The target is a protein from Chlorobiaceae that contains a calcium/calmodulin-dependent protein kinase II association domain. The site addressed here spans helices, strands and nearby loops, and the binder is a 118-residue nanobody.

Target sequence: MITSTPPAMRYQNAEEVLSEWITGICTGKIEKVEQLYHEQAVLIPTFSPHTVSTTEGIRHYFEQLATRDNLQVRLYEKSLKKQFLGGSAWILSGTYAFEFEVDQLLLTFPSRFTFAVNLEYERPIIHHHSSQLPRNLS

Starting nanobody: QLQLVESGGGLVQAGGSLRLSCTASGSSEIMGWFRQGPGKEREFVASIYDYGVLTFYADSVKGRFTISRDNAKNTLYLQMNSLKSEDTAVYYCAALRNPYSERSASHWGKGTRVTVSS

Structure prediction before any mutation:
């Protein structure tokens, strides 16, 4: 059995998980970002062709991303959709943009995302899919 | 031109509460609070998106401060509870492009002073 006093939920809602993820990215606190991902989480990341399914792999991905100068994530808040899956499970979907500087030029990479979270877990992200939009339509 | 006016600062004993307000002359997608303590650099406190869904807090204030906004009144709020002497600072309202970045601030208020006596 779990403890005689169940641990309080670390996150009150799915939006808090997203805020913490954005915070970790924007402040360069990659350990905090990695700790949001369940040990069995699957990440399909914007800037790698590889599906990542280990804690070490997820940490490594974000460490590499964080080497970019002035890395930021800007949420398009109007795009945010939230779906209840039952229990403590939720889906967040929408668009955000990764932004960082290359040779002092700000680059912006709009990406569509899906987070599946279960708020019962200390590490609530169980799936994260993030894909860059095509930019070469003419 | 966007104008930001803070109010609600004052003297309060440790453990007490204050509520700061910032009235804006127009809207901004992200609004936030920064503070500058005596002899310190200005630091981030909290920010909030226009629709109020996402909020962001500095670790030092998380669980004690609550940011909110009333878009009908173009007013940003900061509820400060369980105040500590290290919360003593001039508090500034800002319009932001990114939720944490002081460099992204396009407009600042003149600040409101908060003093927490021990």
């Amino acid at each position: 059995m779990i403890t005689s006093t169940p641990p309080a939920m670390r996150y009150q809602n799915a939006e808090e998980v997203l805020s913490e993820w954005i915070t970790g990215i924007c402040t360069g606190k990659i350990e905090k970002v990695e700790q949001l991902y369940h040990e069995q989480a699957v990440l399909i990341p914007t800037f790698s062709p590889h599906t990542v399914s280990t804690t070490e792999g997820i940490r490594h991905y974000f460490e590499q991303l964080a080497t970019r100068d002035n890395l930021q994530v800007r949420l398009y808040e109007k795009s945010l959709k939230k779906q209840f899956l039952g229990g403590s499970a939720w889906i967040l979907s929408g668009t955000y943009a990764f932004e960082f500087e290359v040779d002092q030029l700000l680059l912006t990479f709009p990406s569509r995302f899906t987070f599946a979270v279960n708020l019962e877990y200390e590490r609530p992200i169980i799936h994260h899919h993030s894909s860059q939009l095509p930019r070469n339509l003419s | 031109q966007l104008q930001l006016v803070e109010s609600g600062g004052g003297l309060v004993q440790a453990g007490g509460s204050l509520r700061l307000s910032c009235t804006a002359s127009g809207s901004s997608e992200i609004m936030g609070w920064f503070r500058q303590g005596p002899g310190k650099e200005r630091e981030f406190v909290a920010s909030i998106y226009d629709y109020g869904v996402l909020t962001f807090y500095a670790d030092s204030v998380k669980g004690r401060f609550t940011i909110s906004r009333d878009n009908a009144k173009n007013t940003l709020y900061l509820q400060m509870n369980s105040l500590k002497s290290e919360d003593t600072a001039v508090y500034y309202c800002a319009a932001l492009r990114n939720p944490y970045s002081e460099r992204s601030a396009s407009h600042w208020g003149k600040g409101t002073r908060v003093t927490v006596s021990s």

Residues are numbered sequentially along each chain, without an antibody numbering scheme, and substitutions are always in the binder. All structures and outcomes here come from computational prediction, and none was measured. Each design is built on the current lead, initially the starting nanobody.

The first design combines Y49H, T55I and Y100N. Y49 hydrogen-bonds to the backbone of target L75 and lies against L75 and E77, the T55 backbone bonds to target S19, and Y100 bonds to target T23 and touches T27. With these substitutions, predicted affinity falls sharply. The variant cannot be placed reliably on the target, so the cause is uncertain, though losing two contacting tyrosines may contribute.

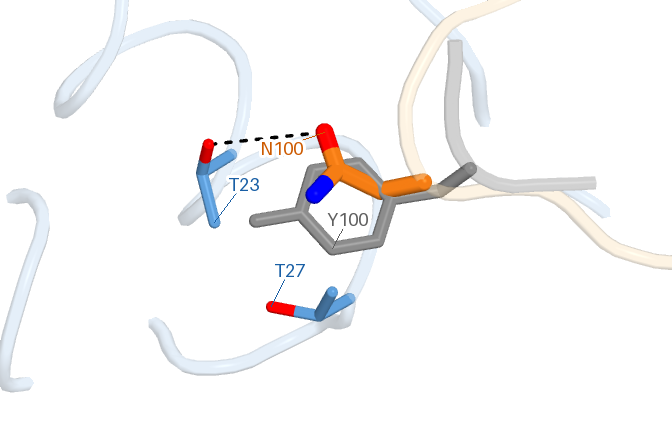
Y100N beside target T23 and T27, with the old side chain gray, the new one orange and target residues blue. Dashes in these pictures mark polar contacts in a single prediction; a bond that most other predictions lack is treated as absent in the text.

Next come Y51S and V53T. Y51 rests against target E77 and K78, V53 against E15 and E77, and both make backbone hydrogen bonds to E77. This variant is predicted to bind far more avidly, and it becomes the current lead. S51 keeps the backbone bond and adds one from its hydroxyl to target E77, while T53 only grazes the target. The backbone of binder D50 now bonds to E77 too. A small hydrogen-bond donor probably suits this carboxylate better than a bulky ring, although the two substitutions are not separated.

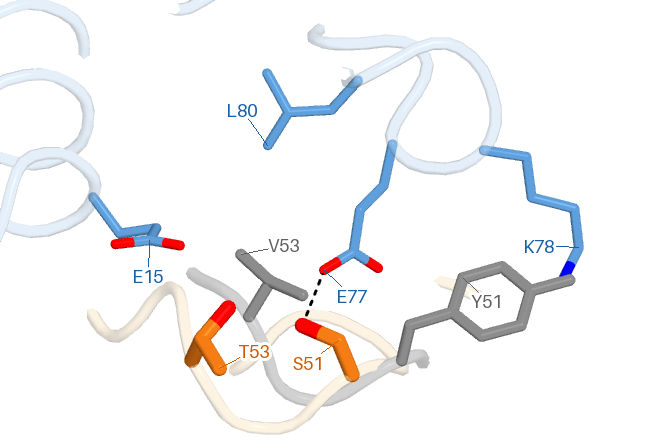
Y51S and V53T with target E15, E77, K78 and L80.

E29L, F56R and N98Y follow. E29 bonds to the backbone of target E77 despite their like charges, F56 covers target S19 and I22, and N98 touches target R74. If these substitutions are made, binding is expected to be much poorer. No dependable bound structure emerges. Putting a charge against nonpolar I22 is one plausible cost among several.

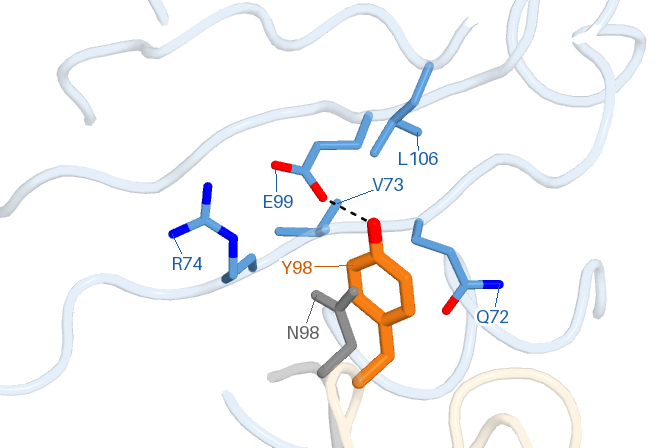
N98Y with target Q72, V73, R74, E99 and L106.

Another design pairs S51W with N98D, replacing the serine bonded to target E77 and the asparagine beside target R74. The prediction suggests much poorer binding. The binder's position is again unresolved, but tryptophan lacks the serine hydroxyl and may crowd E77. The aspartate's share is unknown.

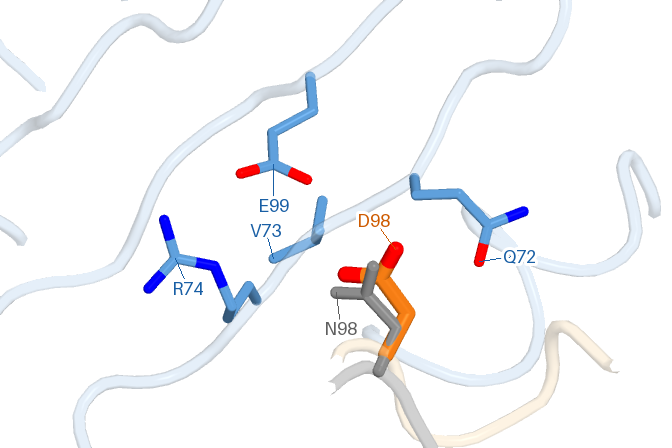
N98D with target Q72, V73, R74 and E99.

T53I and N98T alter a residue that skims target E15 and E77 and one that leans on target R74. After these substitutions the binder is predicted to bind tighter, and both are carried into the current lead. I53 settles against target E15, while T98 keeps R74 and adds packing and a hydrogen bond with target Q72. Nearby, binder R97, P99 and S101 gain packing against target E99, C26 and Q72, respectively. The branched threonine may help seat this loop, though isoleucine's larger surface could also matter.

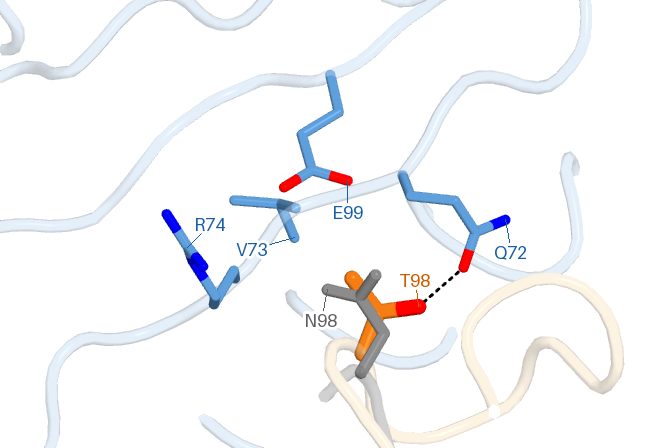
N98T with target Q72, V73, R74 and E99.

S51Y and I53T change the residues facing target E77 and E15. Modified in this way, the binder loses much of its predicted affinity. T53 still touches E15, and Y51 lies against target E77 and K78, but the side-chain hydrogen bond to E77 is gone. Packing by the ring seems a poor replacement for that bond.

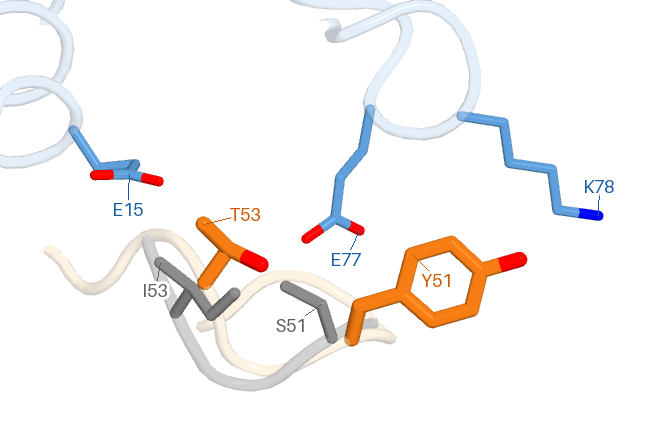
S51Y and I53T with target E15, E77 and K78.

The next design joins D50E to S51Y. Both old residues bond to target E77 through their backbones, and S51 also uses its hydroxyl. The variant is expected to bind far less avidly than the current lead. Both backbone bonds survive, while the hydroxyl bond is lost. Two large losses now share S51Y, which makes it the likelier cause.

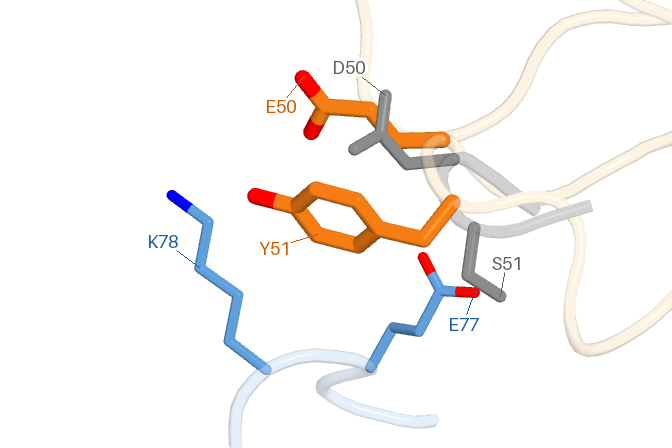
S51Y and D50E with target E77 and K78.

F56Y adds a hydroxyl to the ring over target S19 and I22, and E102V replaces a residue with no lasting target contact. If both are made, binding is predicted to be poorer. Y56 keeps the same partners and binder R103 gains a salt bridge to target D69, but binder I53 and L54 lose their packing against target E15. The hydroxyl may shift the binder a little, though an indirect effect of V102 is possible.

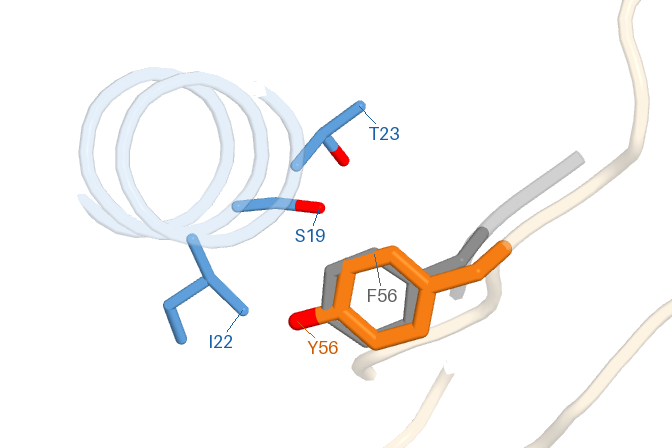
F56Y with target S19, I22 and T23.

Y49W and S101N replace the tyrosine bonded to the backbone of target L75 and the serine against target Q72. Modelling suggests much poorer binding. W49 still touches target L75 and E77 but makes no hydrogen bond, whereas N101 gains one to target N70. Binder E29 also loses its bond to the E77 backbone. The tyrosine hydroxyl may fix the binder on the target strand in a way that a larger ring cannot.

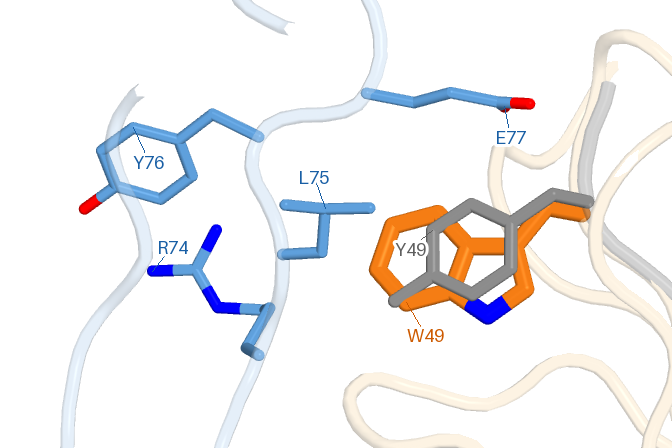
Y49W with target R74, L75, Y76 and E77.

S51G, L54I and S101R affect contacts with target E77, E15 and Q72, respectively. After these changes the binder is expected to bind much more loosely. I54 additionally reaches target L75 and R101 reaches target N70, but G51 retains only its backbone bond, and binder R97 loses packing against target R74 and E99. The result fits a need for the hydroxyl at position 51 as well as small size, without isolating it.

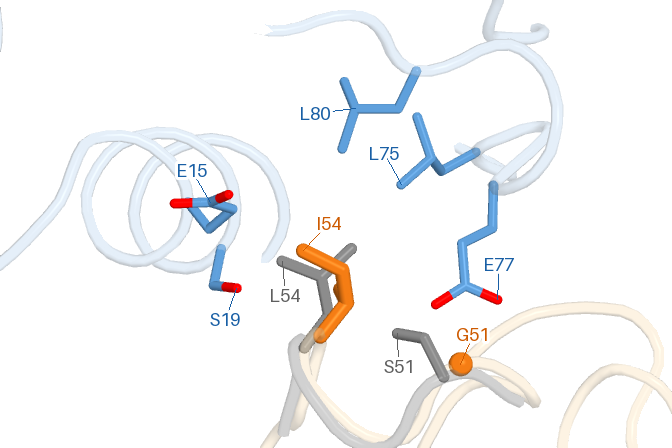
L54I and S51G with target E15, S19, L75, E77 and L80.

R97K and P99W come next. R97 lies along target R74 and forms a salt bridge with target E99, while binder P99 touches target I22 and C26. With this pair, computed affinity drops steeply. K97 loses the bridge and hardly reaches R74. W99 adds contact with target T23, yet the hydrogen bonds from binder E29, Y49 and T98 disappear. Lysine lacks arginine's broad, flat end, and removing proline may loosen the loop, so either could be responsible.

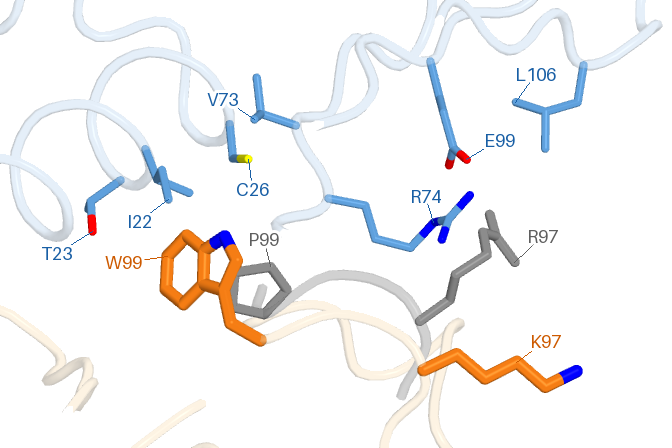
P99W and R97K with target I22, T23, C26, R74 and E99.

Another design combines I30L, D50E and Y100V. I30 has no consistent target contact, the D50 backbone bonds to target E77, and Y100 spans target T23, C26 and T27, bonding to T23. This variant is predicted to bind more avidly, and it becomes the current lead. L30 still lacks a steady contact, E50 keeps the backbone bond, and V100 touches only C26. Elsewhere, binder L54 gains target L18 and E77, and the binder T55 backbone bonds to target S19. The substituted residues' own contacts do not explain the gain, which may reflect better overall seating.

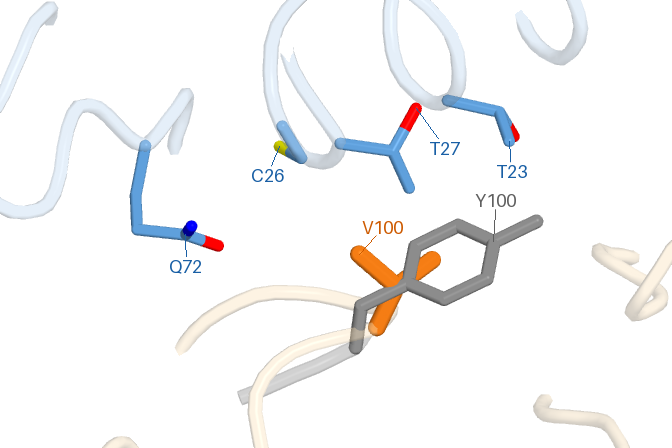
Y100V with target T23, C26, T27 and Q72.

R97D reverses the charge paired with target E99, and V100L enlarges the side chain against target C26. If these are made, binding is expected to be comparable, and the current lead stays. D97 forms a salt bridge with target R74 instead, and L100 adds target T23. With both charges available nearby, position 97 may simply be able to switch partners.

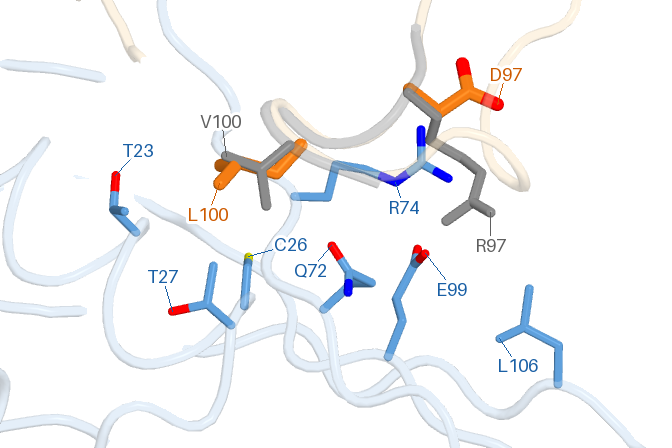
V100L and R97D with target T23, C26, R74 and E99.

L54F and F56Y alter the leucine against target E15, L18 and E77 and the ring over target S19 and I22. The prediction suggests poorer binding. F54 extends to target L75 and L80 and Y56 keeps its partners, but binder E50 and T55 lose their backbone bonds to the target. Extra bulk may push the backbone away, although F56Y has already appeared in a loss without L54F.

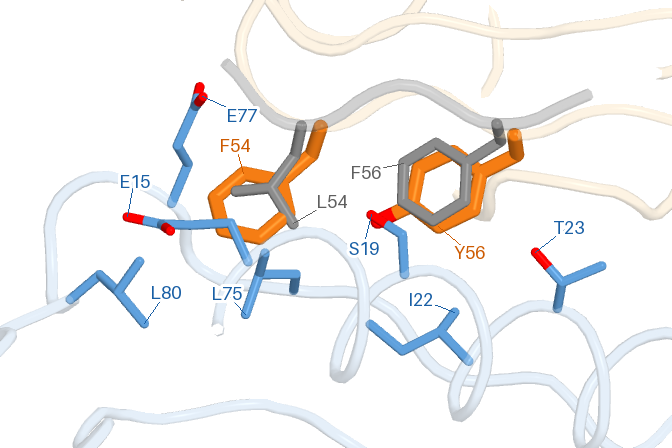
L54F and F56Y with target E15, S19, I22, L75, E77 and L80.

I53R and R97P replace the isoleucine on target E15 and the arginine bridging to target E99. After these substitutions the binder is predicted to bind more loosely. R53 forms a salt bridge with E15 and touches target L80, but P97 has no bridge and only brushes target R74. Binder E50 and S51 also lose their backbone bonds to target E77. The new charge pair apparently cannot cover these losses.

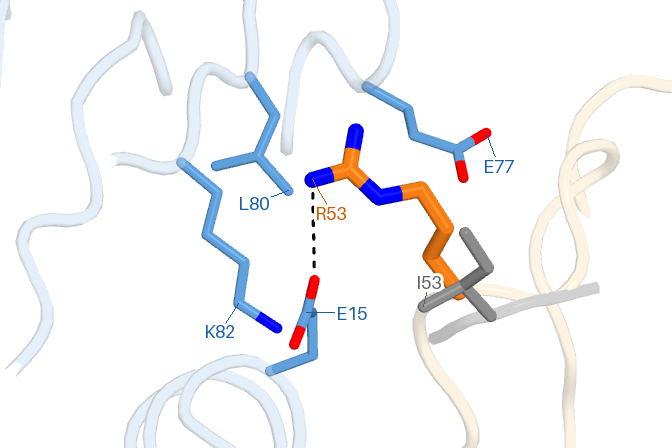
I53R with target E15, E77, L80 and K82.

The best design overall carries I30L, D50E, Y51S, V53I, N98T and Y100V, and it is predicted to bind far better than the starting nanobody.

Its sequence: QLQLVESGGGLVQAGGSLRLSCTASGSSELMGWFRQGPGKEREFVASIYESGILTFYADSVKGRFTISRDNAKNTLYLQMNSLKSEDTAVYYCAALRTPVSERSASHWGKGTRVTVSS

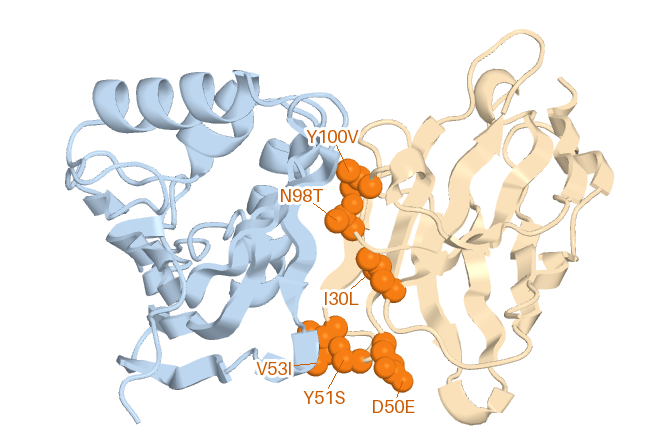
The final complex, with the target pale blue, the binder pale orange and side chains that differ from the start as orange spheres.

The predictions favor a binder that meets target L75 and E77 with well-placed hydrogen bonds, supplied by tyrosine at 49, serine at 51 and the backbone at 50 and 51. They favor aliphatic side chains at 53 and 54 against target E15, and phenylalanine at 56 over target S19 and I22. In the binder's long loop, they favor a residue at 97 that reaches an opposite charge on target E99 or R74, threonine at 98 beside target Q72, and proline at 99 against target I22. A modest nonpolar side chain appears sufficient at 100, facing target C26. Salt bridges from binder D59 to target K29 and K32, binder K62 to target E20, and binder R103 to target E101 complete the interface, though these positions were never varied.

Because substitutions came in groups, each preference is an inference. On that basis, the predictions argue against large rings or glycine at 51, replacing the tyrosine at 49, adding polarity at 56, and gaining extra contact at the expense of the hydrogen bonds around target L75 and E77.